# Reshaping a nanobody against a DUF2960 domain protein, change by change

The target is the DUF2960 domain-containing protein from *Photobacterium damselae*.

Target sequence: MAQFQFFYKPDTLRKEITYLDPANEDFAQLKEQLLDRGYVASPYQIHAETESDALIKFRLVHKEYK

Starting nanobody, numbered sequentially along the chain: QVQLQESGGGLVMTGGSLRLSCAVSGRTRSVFAVAWFRQAPGKEREFVSGMDWINGKTYSADSVKDRFTISRDKTKNTVYLQMNSLKPEDTAVYYCAAAGRALLLLIRDPENYDYWGQGTQVTVSS

Co-folded model of the target and the binder:
């Protein structure tokens, strides 16, 4: 079971999504790179076994854009 | 702008090994993912292996995951594809590609890549 901190771009018709492992020692540096590129951190903490499962869970808690 | 240059292709016998290199230059800080694709004569371009440059996760096509390994030298902005146990069906032009946005599972789809190298030929003879 791994933890996924999702990031997304709010102003796209097709949401651009990525994630980081919060336990990564470079987490703060990598987060800053994403924020500089217009991503925002999701408020939802996701735990899953795989990236695919994490994406499914994330989409369930995050509204789709039009 | 991002430029990609492949090298390391050639002729090898069945069961042999090759290591391909992809040198990534230009605006490398804008790169989110790098992947290898291949195209054999008369076939569509297919995903081989890719790497997310932010979270470090690697992805491989099922047909190669036990034989090919993607890796990165962060100090040289170079991505490698180590190809072992080569078979004649691995014969193709191999392309390196880079994306300027996060892809995750979309890393396998060539339409998501913004920058492409010119390709390097790999020929596996029996």
């Amino acid at each position: 079971m791994a933890q996924f901190q999702f990031f997304y771009k709010p102003d796209t018709l097709r949401k651009e999504i990525t994630y980081l492992d919060p336990a990564n020692e470079d987490f703060a540096q990598l987060k800053e790179q994403l924020l500089d590129r217009g991503y925002v951190a999701s408020p939802y903490q996701i735990h899953a076994e795989t990236e695919s499962d994490a994406l499914i869970k994330f989409r369930l808690v995050h509204k789709e854009y039009k | 702008q991002v430029q990609l240059q492949e090298s390391g292709g050639g002729l090898v016998m069945t069961g042999g090994s090759l290591r391909l290199s992809c040198a990534v230059s230009g605006r490398t800080r804008s790169v989110f993912a790098v992947a290898w694709f291949r195209q054999a004569p008369g076939k569509e371009r297919e995903f081989v292996s890719g790497m997310d440059w932010i979270n470090g996760k690697t992805y491989s096509a099922d047909s190669v995951k036990d034989r090919f390994t993607i890796s990165r030298d962060k100090t040289k902005n170079t991505v490698y594809l180590q190809m072992n146990s080569l078979k004649p069906e691995d014969t193709a032009v191999y392309y390196c590609a880079a994306a300027g946005r996060a892809l995750l599972l979309l890393i396998r789809d060539p339409e998501n890549y913004d920058y492409w190298g010119q390709g390097t030929q790999v020929t596996v003879s029996s």

Everything below, structures and outcomes alike, is computed by a model that judges the interface; none of it has been measured in a lab.

## Trial 1: D to P at position 52, N to P at position 55

Both residues sit in CDR2 of the nanobody. In the starting design, D52 only grazes the target's T18, while N55 lies against the target's Y19. The two changes put a proline at each position.

D52P with N55P within the binding region of the binder is predicted to disfavor binding to the target. The model no longer settles on a placement for the nanobody, so there are no new contacts to read. Proline is rigid and lacks the polar side chain of either original residue, which may be part of the reason. The starting design remains the parent sequence.

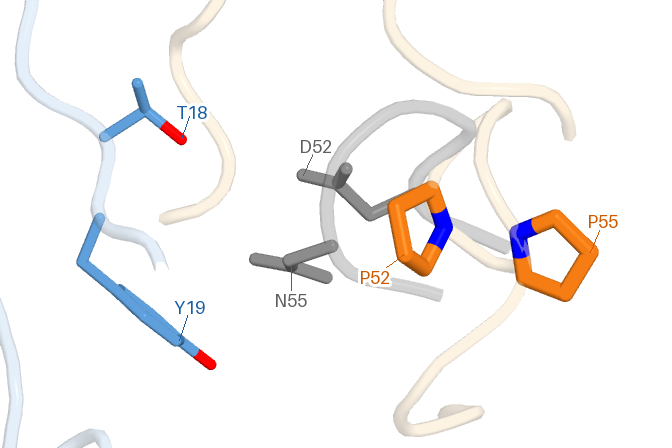
Close-up of D52P and N55P laid onto the earlier design's placement, with old side chains in gray, new ones in orange, and the target's T18 and Y19 in blue. The close-ups each come from a single predicted structure, whose polar contacts are dashed; a bond that most other predictions lack is treated as absent in the text.

## Trial 2: G to S at position 100

G100 is in CDR3 and has no lasting contact with the target. Serine adds a small polar side chain.

The G100S variant is, by prediction, no gain and no loss. S100 finds no lasting partner either. Nearby, the binder's L104 loses its contact with the target's L55, a difference that doesn't seem to matter much overall. A small side chain that meets nothing would be expected to change little. The parent sequence keeps G100.

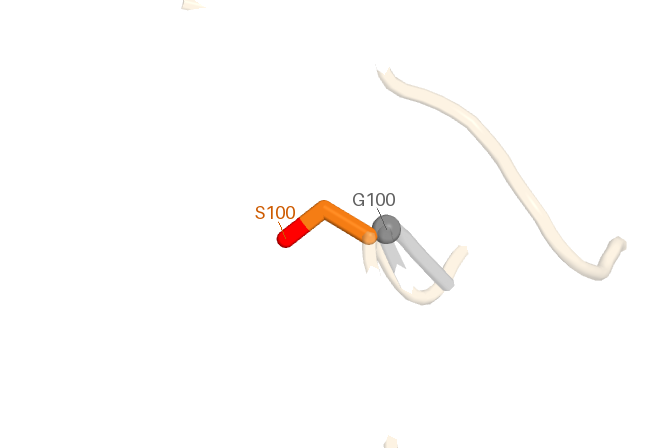
Close-up of G100S, where no target residue is close enough to be drawn.

## Trial 3: L to G at position 106

L106 lies further along CDR3, also without a lasting target contact. Glycine removes its side chain altogether.

L106G appears to improve predicted binding to the target. G106 itself touches nothing, but the contacts shift elsewhere. The backbone of S30 now hydrogen-bonds to the target's R37, and the side chains of D52 and N55 both hydrogen-bond to T18. In exchange, L104 gives up T18 and L55, and L105 gives up E51. One plausible reading is that a greasy side chain with no partner was doing no useful work here. G106 joins the parent sequence.

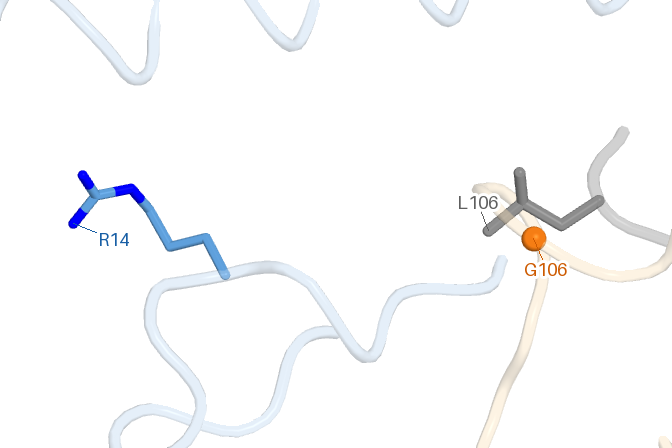
Close-up of L106G, with the target's R14 drawn.

## Trial 4: G to S at position 100, L to I at position 103

Both positions are in CDR3. In the parent sequence, G100 has no lasting contact and L103 just brushes the target's I17. One change adds a small polar group; the other swaps one greasy side chain for another of the same size.

For the G100S and L103I variant, predicted affinity for the target relative to the parent sequence stays level. The backbone of S100 gains a hydrogen bond to R37, and I103 still only brushes I17. A102 now rests on E16, and L104 reaches T18 and L55 but leaves E51. N55, meanwhile, loses its hydrogen bonds to T18 and to the backbone of Y19. The gains and losses may simply cancel. Neither change is carried forward.

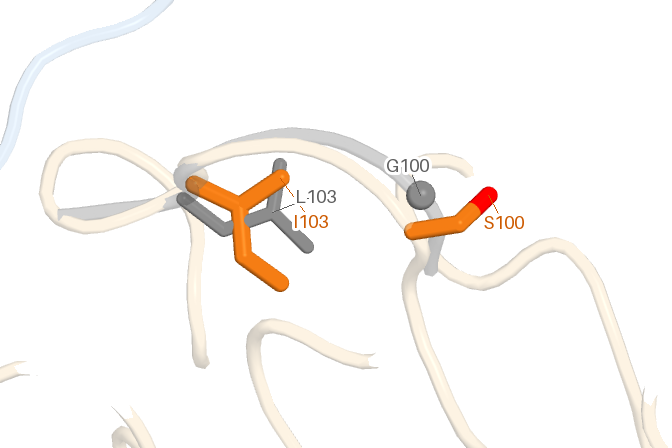
Close-up of G100S and L103I, where no target residue is close enough to be drawn.

## Trial 5: R to K at position 29, S to A at position 30

These neighbors sit in CDR1, and each hydrogen-bonds to the target's R37 through its backbone. Lysine keeps the positive charge at position 29, while alanine removes the hydroxyl at position 30.

R29K with S30A within the binding region of the binder is predicted to have a neutral influence on binding to the target. K29 keeps the backbone hydrogen bond to R37, but A30 is left with only a glancing touch on that residue. Since the parent's contacts here come from the backbone, the side chains may matter little to them. The parent sequence keeps R29 and S30.

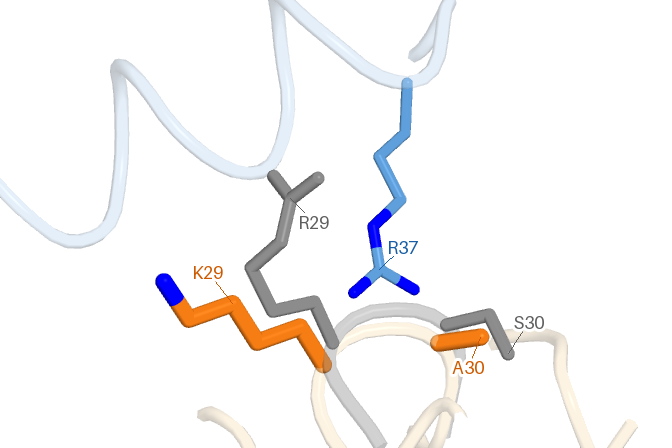
Close-up of R29K and S30A, with the target's R37 drawn.

## Trial 6: I to L at position 54, N to T at position 55, L to P at position 105

Two changes fall in CDR2 and one in CDR3. In the parent sequence, I54 lies on the target's L34. N55 hydrogen-bonds through its side chain to T18 and to the backbone of Y19. L105 rests on I17.

The I54L, N55T and L105P variant is a drop: it is predicted to bind the target far worse. No reliable placement emerges, so the new contacts are unknown. Threonine lacks asparagine's amide and proline is rigid, so either could contribute, but the three changes can't be separated. None is kept.

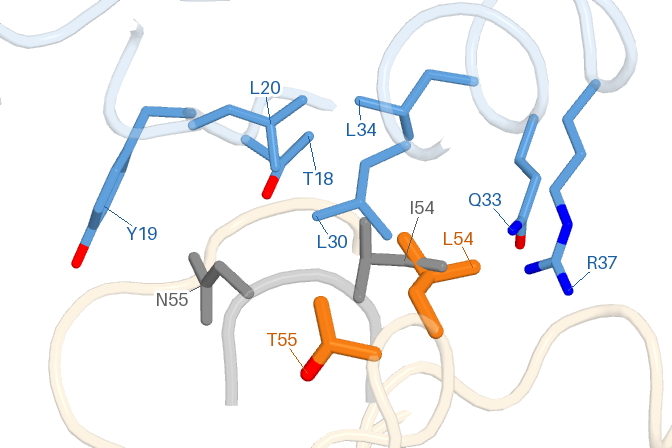
Close-up of I54L and N55T, with the target's T18, Y19, L20, L30, Q33, L34 and R37 drawn.

## Trial 7: R to K at position 29, W to T at position 53

R29, in CDR1, hydrogen-bonds to the target's R37 through its backbone. W53, in CDR2, has no lasting target contact. The changes bring in a lysine and a much smaller, more polar threonine.

R29K with W53T appears to improve predicted binding to the target. The backbone of K29 now hydrogen-bonds to Q33 instead of R37, and T53 still touches nothing. Removing a large, greasy side chain that had no partner may help, though this trial can't divide the gain between the two changes. Both K29 and T53 enter the parent sequence.

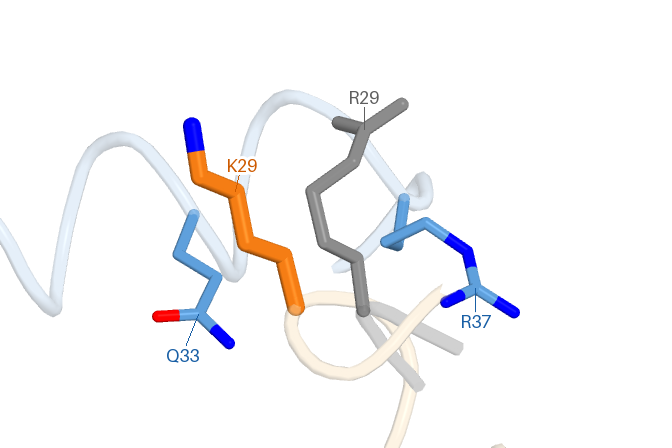
Close-up of R29K, with the target's Q33 and R37 drawn.

## Trial 8: D to E at position 52, Y to E at position 59, L to I at position 103

In CDR2, D52 hydrogen-bonds to the target's T18, and Y59 both hydrogen-bonds to E51 and lies against it. In CDR3, L103 brushes I17. The changes lengthen one acid, replace a tyrosine with another acid, and swap leucine for isoleucine.

For the D52E, Y59E and L103I variant, predicted affinity for the target relative to the parent sequence falls by a large margin. E52 keeps the hydrogen bond to T18, but E59 and I103 have no lasting contact. K57 forms a salt bridge with E51 and I54 reaches L30, while I54 loses L20, L104 loses E51 and S30 loses R37. A negative E59 would likely be repelled by the target's negative E51, though the other changes may share the blame. The parent sequence is unchanged.

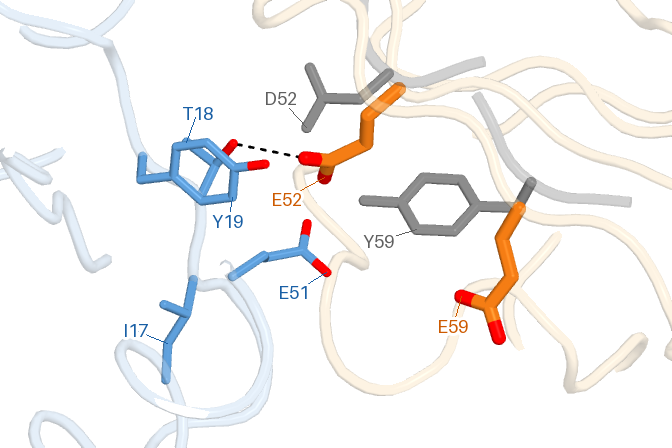
Close-up of D52E and Y59E, with the target's I17, T18, Y19 and E51 drawn.

## Trial 9: I to P at position 54, L to F at position 104

I54, in CDR2, nestles against the target's T18, L20 and L34. L104, in CDR3, pairs backbone to backbone with I17 and also rests on I17, Y19 and E51. Proline and the larger, aromatic phenylalanine take their places.

I54P with L104F within the binding region of the binder is predicted to strongly disfavor binding to the target. The model can't place the complex with any assurance. A rigid proline and a bulkier ring may both fit poorly where two well-used greasy residues sat, but their effects remain tangled. I54 and L104 stay.

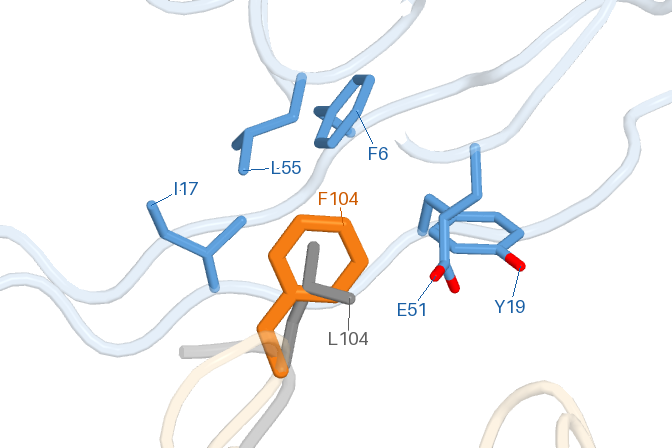
Close-up of L104F, with the target's F6, I17, Y19, E51 and L55 drawn.

## Trial 10: F to G at position 32, L to N at position 105

F32, in CDR1, covers the target's L34, R37 and Y39. L105, in CDR3, rests on I17 and L55. Glycine removes the aromatic ring, and asparagine replaces a greasy side chain with a polar one.

The F32G and L105N variant is a drop, predicted to bind the target far worse. No dependable arrangement remains from which to read contacts. Losing two nonpolar surfaces at once is a likely cause, though not one that can be assigned to either position. The parent sequence keeps both residues.

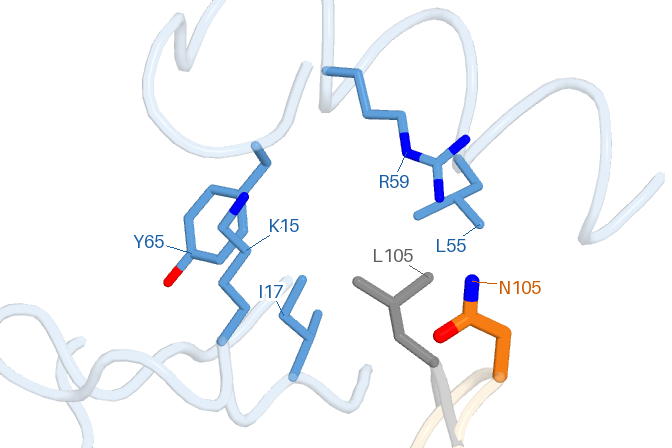
Close-up of L105N laid onto the earlier design's placement, with the target's K15, I17, L55, R59 and Y65 drawn.

## Trial 11: G to S at position 100, L to I at position 103

This pair from trial 4 now meets a parent sequence carrying K29 and T53. Here the backbone of G100 already hydrogen-bonds to the target's R37, and L103 brushes I17.

G100S with L103I appears to improve predicted binding to the target. Both positions keep the contacts they had. The backbone of A102 gains a hydrogen bond to the backbone of I17, and L104 reaches T18, while N55 loses the backbone of Y19 and L104 loses E51. The extra backbone pairing may help, but the contacts don't fully explain why the pair gains here and not before. S100 and I103 are carried forward.

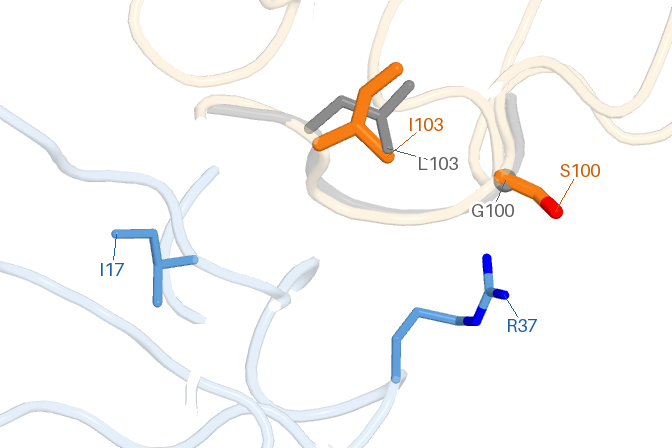
Close-up of G100S and L103I, with the target's I17 and R37 drawn.

## Trial 12: K to R at position 29, I to L at position 103, G to R at position 106

The first two changes restore starting residues; the third puts a long, positive side chain where glycine sits. In the parent sequence, K29 grazes the target's Q33, I103 grazes I17, and G106 has no lasting contact.

For the K29R, I103L and G106R variant, predicted affinity for the target relative to the parent sequence stays level. R29 lies more fully on Q33, L103 still grazes I17, and R106 just touches K15. S30 now rests on R37 but loses its backbone hydrogen bond there, A102 loses its backbone pairing with I17, and L105 leaves K15. Better contact at position 29 may be offset by these losses. K29, I103 and G106 remain.

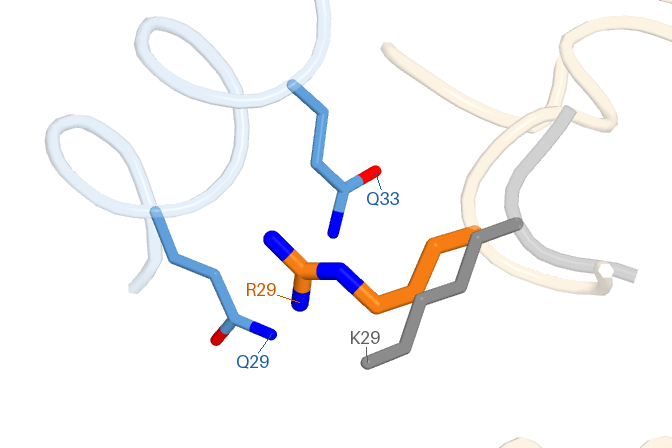
Close-up of K29R, with the target's Q29 and Q33 drawn.

## Trial 13: D to N at position 52

D52, in CDR2, hydrogen-bonds to the target's T18. Asparagine is nearly the same size but carries no charge.

D52N within the binding region of the binder is predicted to strongly disfavor binding to the target. N52 keeps the hydrogen bond to T18. Around it, I54 loses T18 and L20, and N55 trades its hydrogen bond to T18 for one to the backbone of Y19. The lost negative charge may matter, but the contacts only partly account for so large a fall. D52 stays.

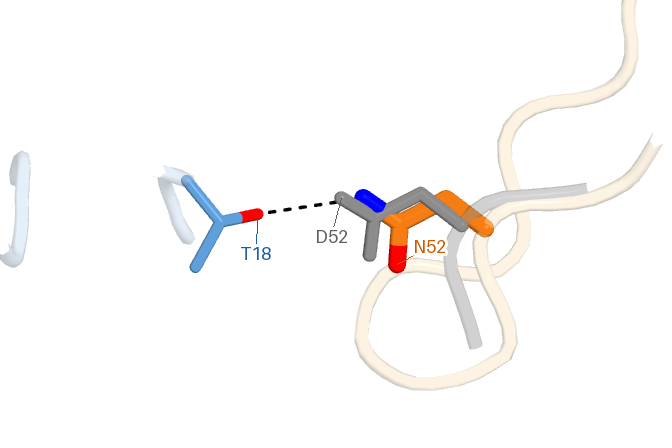
Close-up of D52N, with the target's T18 drawn.

## Trial 14: S to Y at position 30, S to R at position 100, L to I at position 104

S30, in CDR1, and S100, in CDR3, both hydrogen-bond to the target's R37 through their backbones. L104 rests on I17, T18 and Y19. The changes bring in an aromatic ring with a hydroxyl, a positive charge, and a differently branched greasy side chain.

The S30Y, S100R and L104I variant is a keeper: it is predicted to bind the target better. Y30 spreads over Q33, D36 and R37 and hydrogen-bonds to D36. I104 keeps I17 and Y19, and N55 regains the backbone of Y19. R100 sits near R37, a pairing of like charges that looks unhelpful in itself. The new tyrosine contacts are a likely source of the gain, though no trial isolates them. All three changes join the parent sequence.

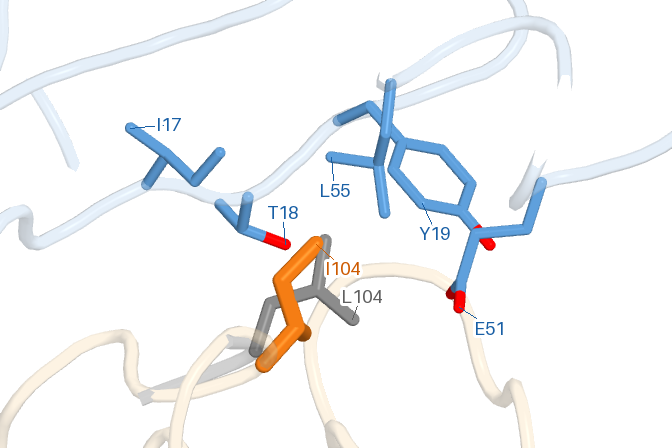
Close-up of L104I, with the target's I17, T18, Y19, E51 and L55 drawn.

## Trial 15: D to Q at position 52, A to F at position 102

D52 hydrogen-bonds to the target's T18. A102, in CDR3, pairs backbone to backbone with I17, hydrogen-bonds through its backbone to Y39, and fits against I17, T18 and Y39. The changes bring in a longer, neutral side chain and a large aromatic one.

D52Q with A102F appears to impair predicted binding to the target severely. The modelled complex loses any settled arrangement. Phenylalanine may be too large for a spot where alanine sits so close, but Q52 could be equally responsible. Neither change is kept.

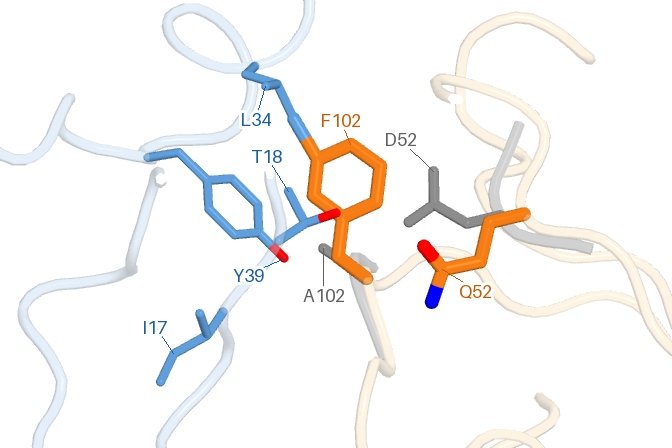
Close-up of D52Q and A102F, with the target's I17, T18, L34 and Y39 drawn.

## Trial 16: N to Y at position 55

N55 hydrogen-bonds through its side chain to the target's T18 and to the backbone of Y19, and it also lies against Y19. Tyrosine is much larger and has no amide.

For the N55Y variant, predicted affinity for the target relative to the parent sequence falls steeply. The model offers no trustworthy placement. The loss fits a site that needs asparagine's compact amide, and here no other change shares the blame. N55 remains.

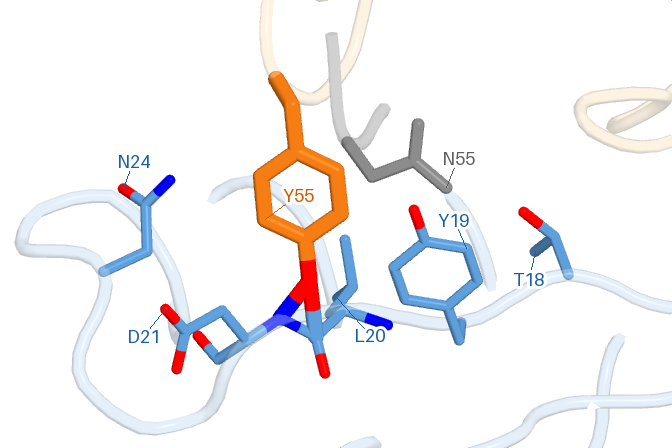
Close-up of N55Y, with the target's T18, Y19, L20, D21 and N24 drawn.

## Trial 17: D to Y at position 52

D52 still hydrogen-bonds to the target's T18. Tyrosine trades its small, charged side chain for a bulky, neutral ring.

D52Y within the binding region of the binder is predicted to strongly disfavor binding to the target. How the variant would sit is left unresolved. Lost charge and added bulk are both plausible reasons. The parent sequence keeps D52.

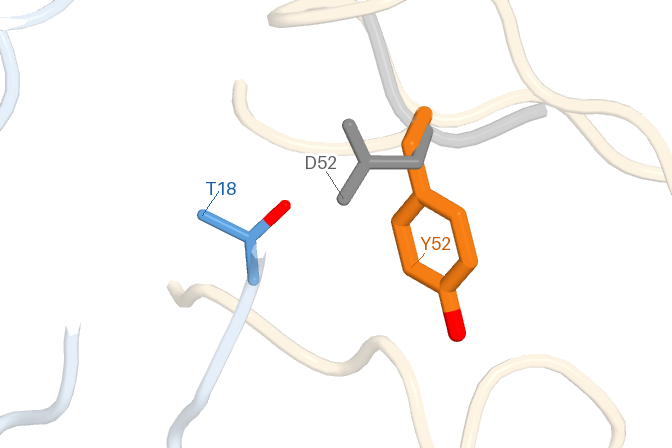
Close-up of D52Y laid onto the earlier design's placement, with the target's T18 drawn.

## Trial 18: I to D at position 54

I54 rests on the target's T18, L20 and L34. Aspartate is shorter and negatively charged.

The I54D variant is a drop, predicted to bind the target far worse. No firm placement is found. Burying a charge beside two leucines is probably costly, and this single change points directly at position 54. I54 stays.

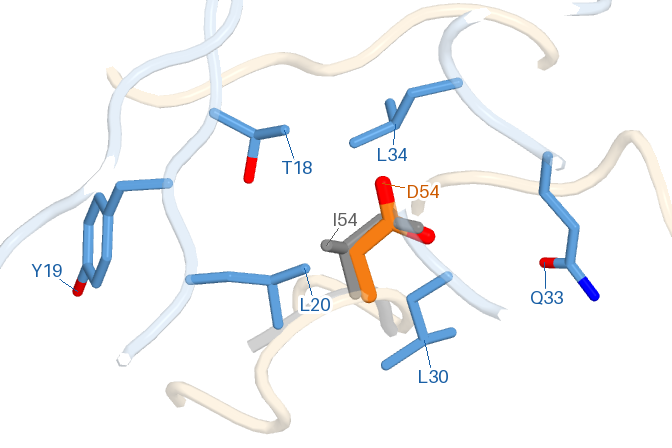
Close-up of I54D laid onto the earlier design's placement, with the target's T18, Y19, L20, L30, Q33 and L34 drawn.

## The final design

The best design overall is the parent sequence set in trial 14. It differs from the start by R29K, S30Y, W53T, G100R, L103I, L104I and L106G, and is predicted to bind far better than the starting nanobody.

Final nanobody: QVQLQESGGGLVMTGGSLRLSCAVSGRTKYVFAVAWFRQAPGKEREFVSGMDTINGKTYSADSVKDRFTISRDKTKNTVYLQMNSLKPEDTAVYYCAAARRAIILGIRDPENYDYWGQGTQVTVSS

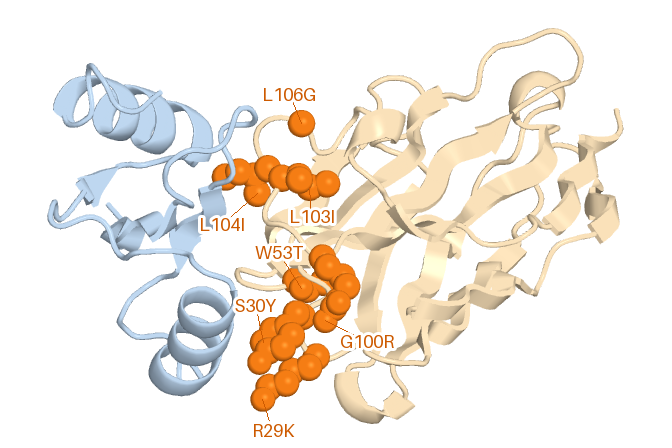
The whole final complex, with the target in pale blue, the nanobody in pale orange, and the side chains that differ from the start as orange spheres.

## What this target wants from a binder

The predictions favor a CDR2 that is left largely alone. Position 54 wants a greasy side chain against the target's T18, L20 and L34; aspartate alone is enough to ruin the predicted binding. Position 55 wants asparagine, whose side chain reaches T18 and the backbone of Y19. Tyrosine fails there by itself, and proline and threonine fail in company. Position 52 wants aspartate: asparagine and tyrosine each fail alone, even though asparagine keeps the hydrogen bond to T18. At position 59, tyrosine suits the target's E51, and adding another acid there looks unwise, though that change was never tested alone.

In CDR1, F32 offers an aromatic surface to Q33, L34, R37 and Y39, and losing it together with L105 is predicted to be very costly. Position 30 is more open. Alanine is tolerated there, and tyrosine, which reaches Q33, D36 and R37, arrives with a gain. Position 29 accepts either lysine or arginine.

In CDR3, the predictions favor a small A102 close to I17, T18 and Y39, and greasy residues at 104 and 105. Isoleucine works at 104 as part of an improved set, while phenylalanine there, and proline or asparagine at 105, appear only in failed combinations. Position 100 is permissive, but an arginine near the target's R37 is not clearly an asset. Position 103 takes leucine or isoleucine, with an effect that depends on the rest of the sequence.

Finally, greasy side chains without a partner are worth questioning. Replacing L106 with glycine helps on its own, and removing W53 is part of another gain. What to avoid, above all, is proline, bulk or misplaced charge in the parts of CDR2 that already fit.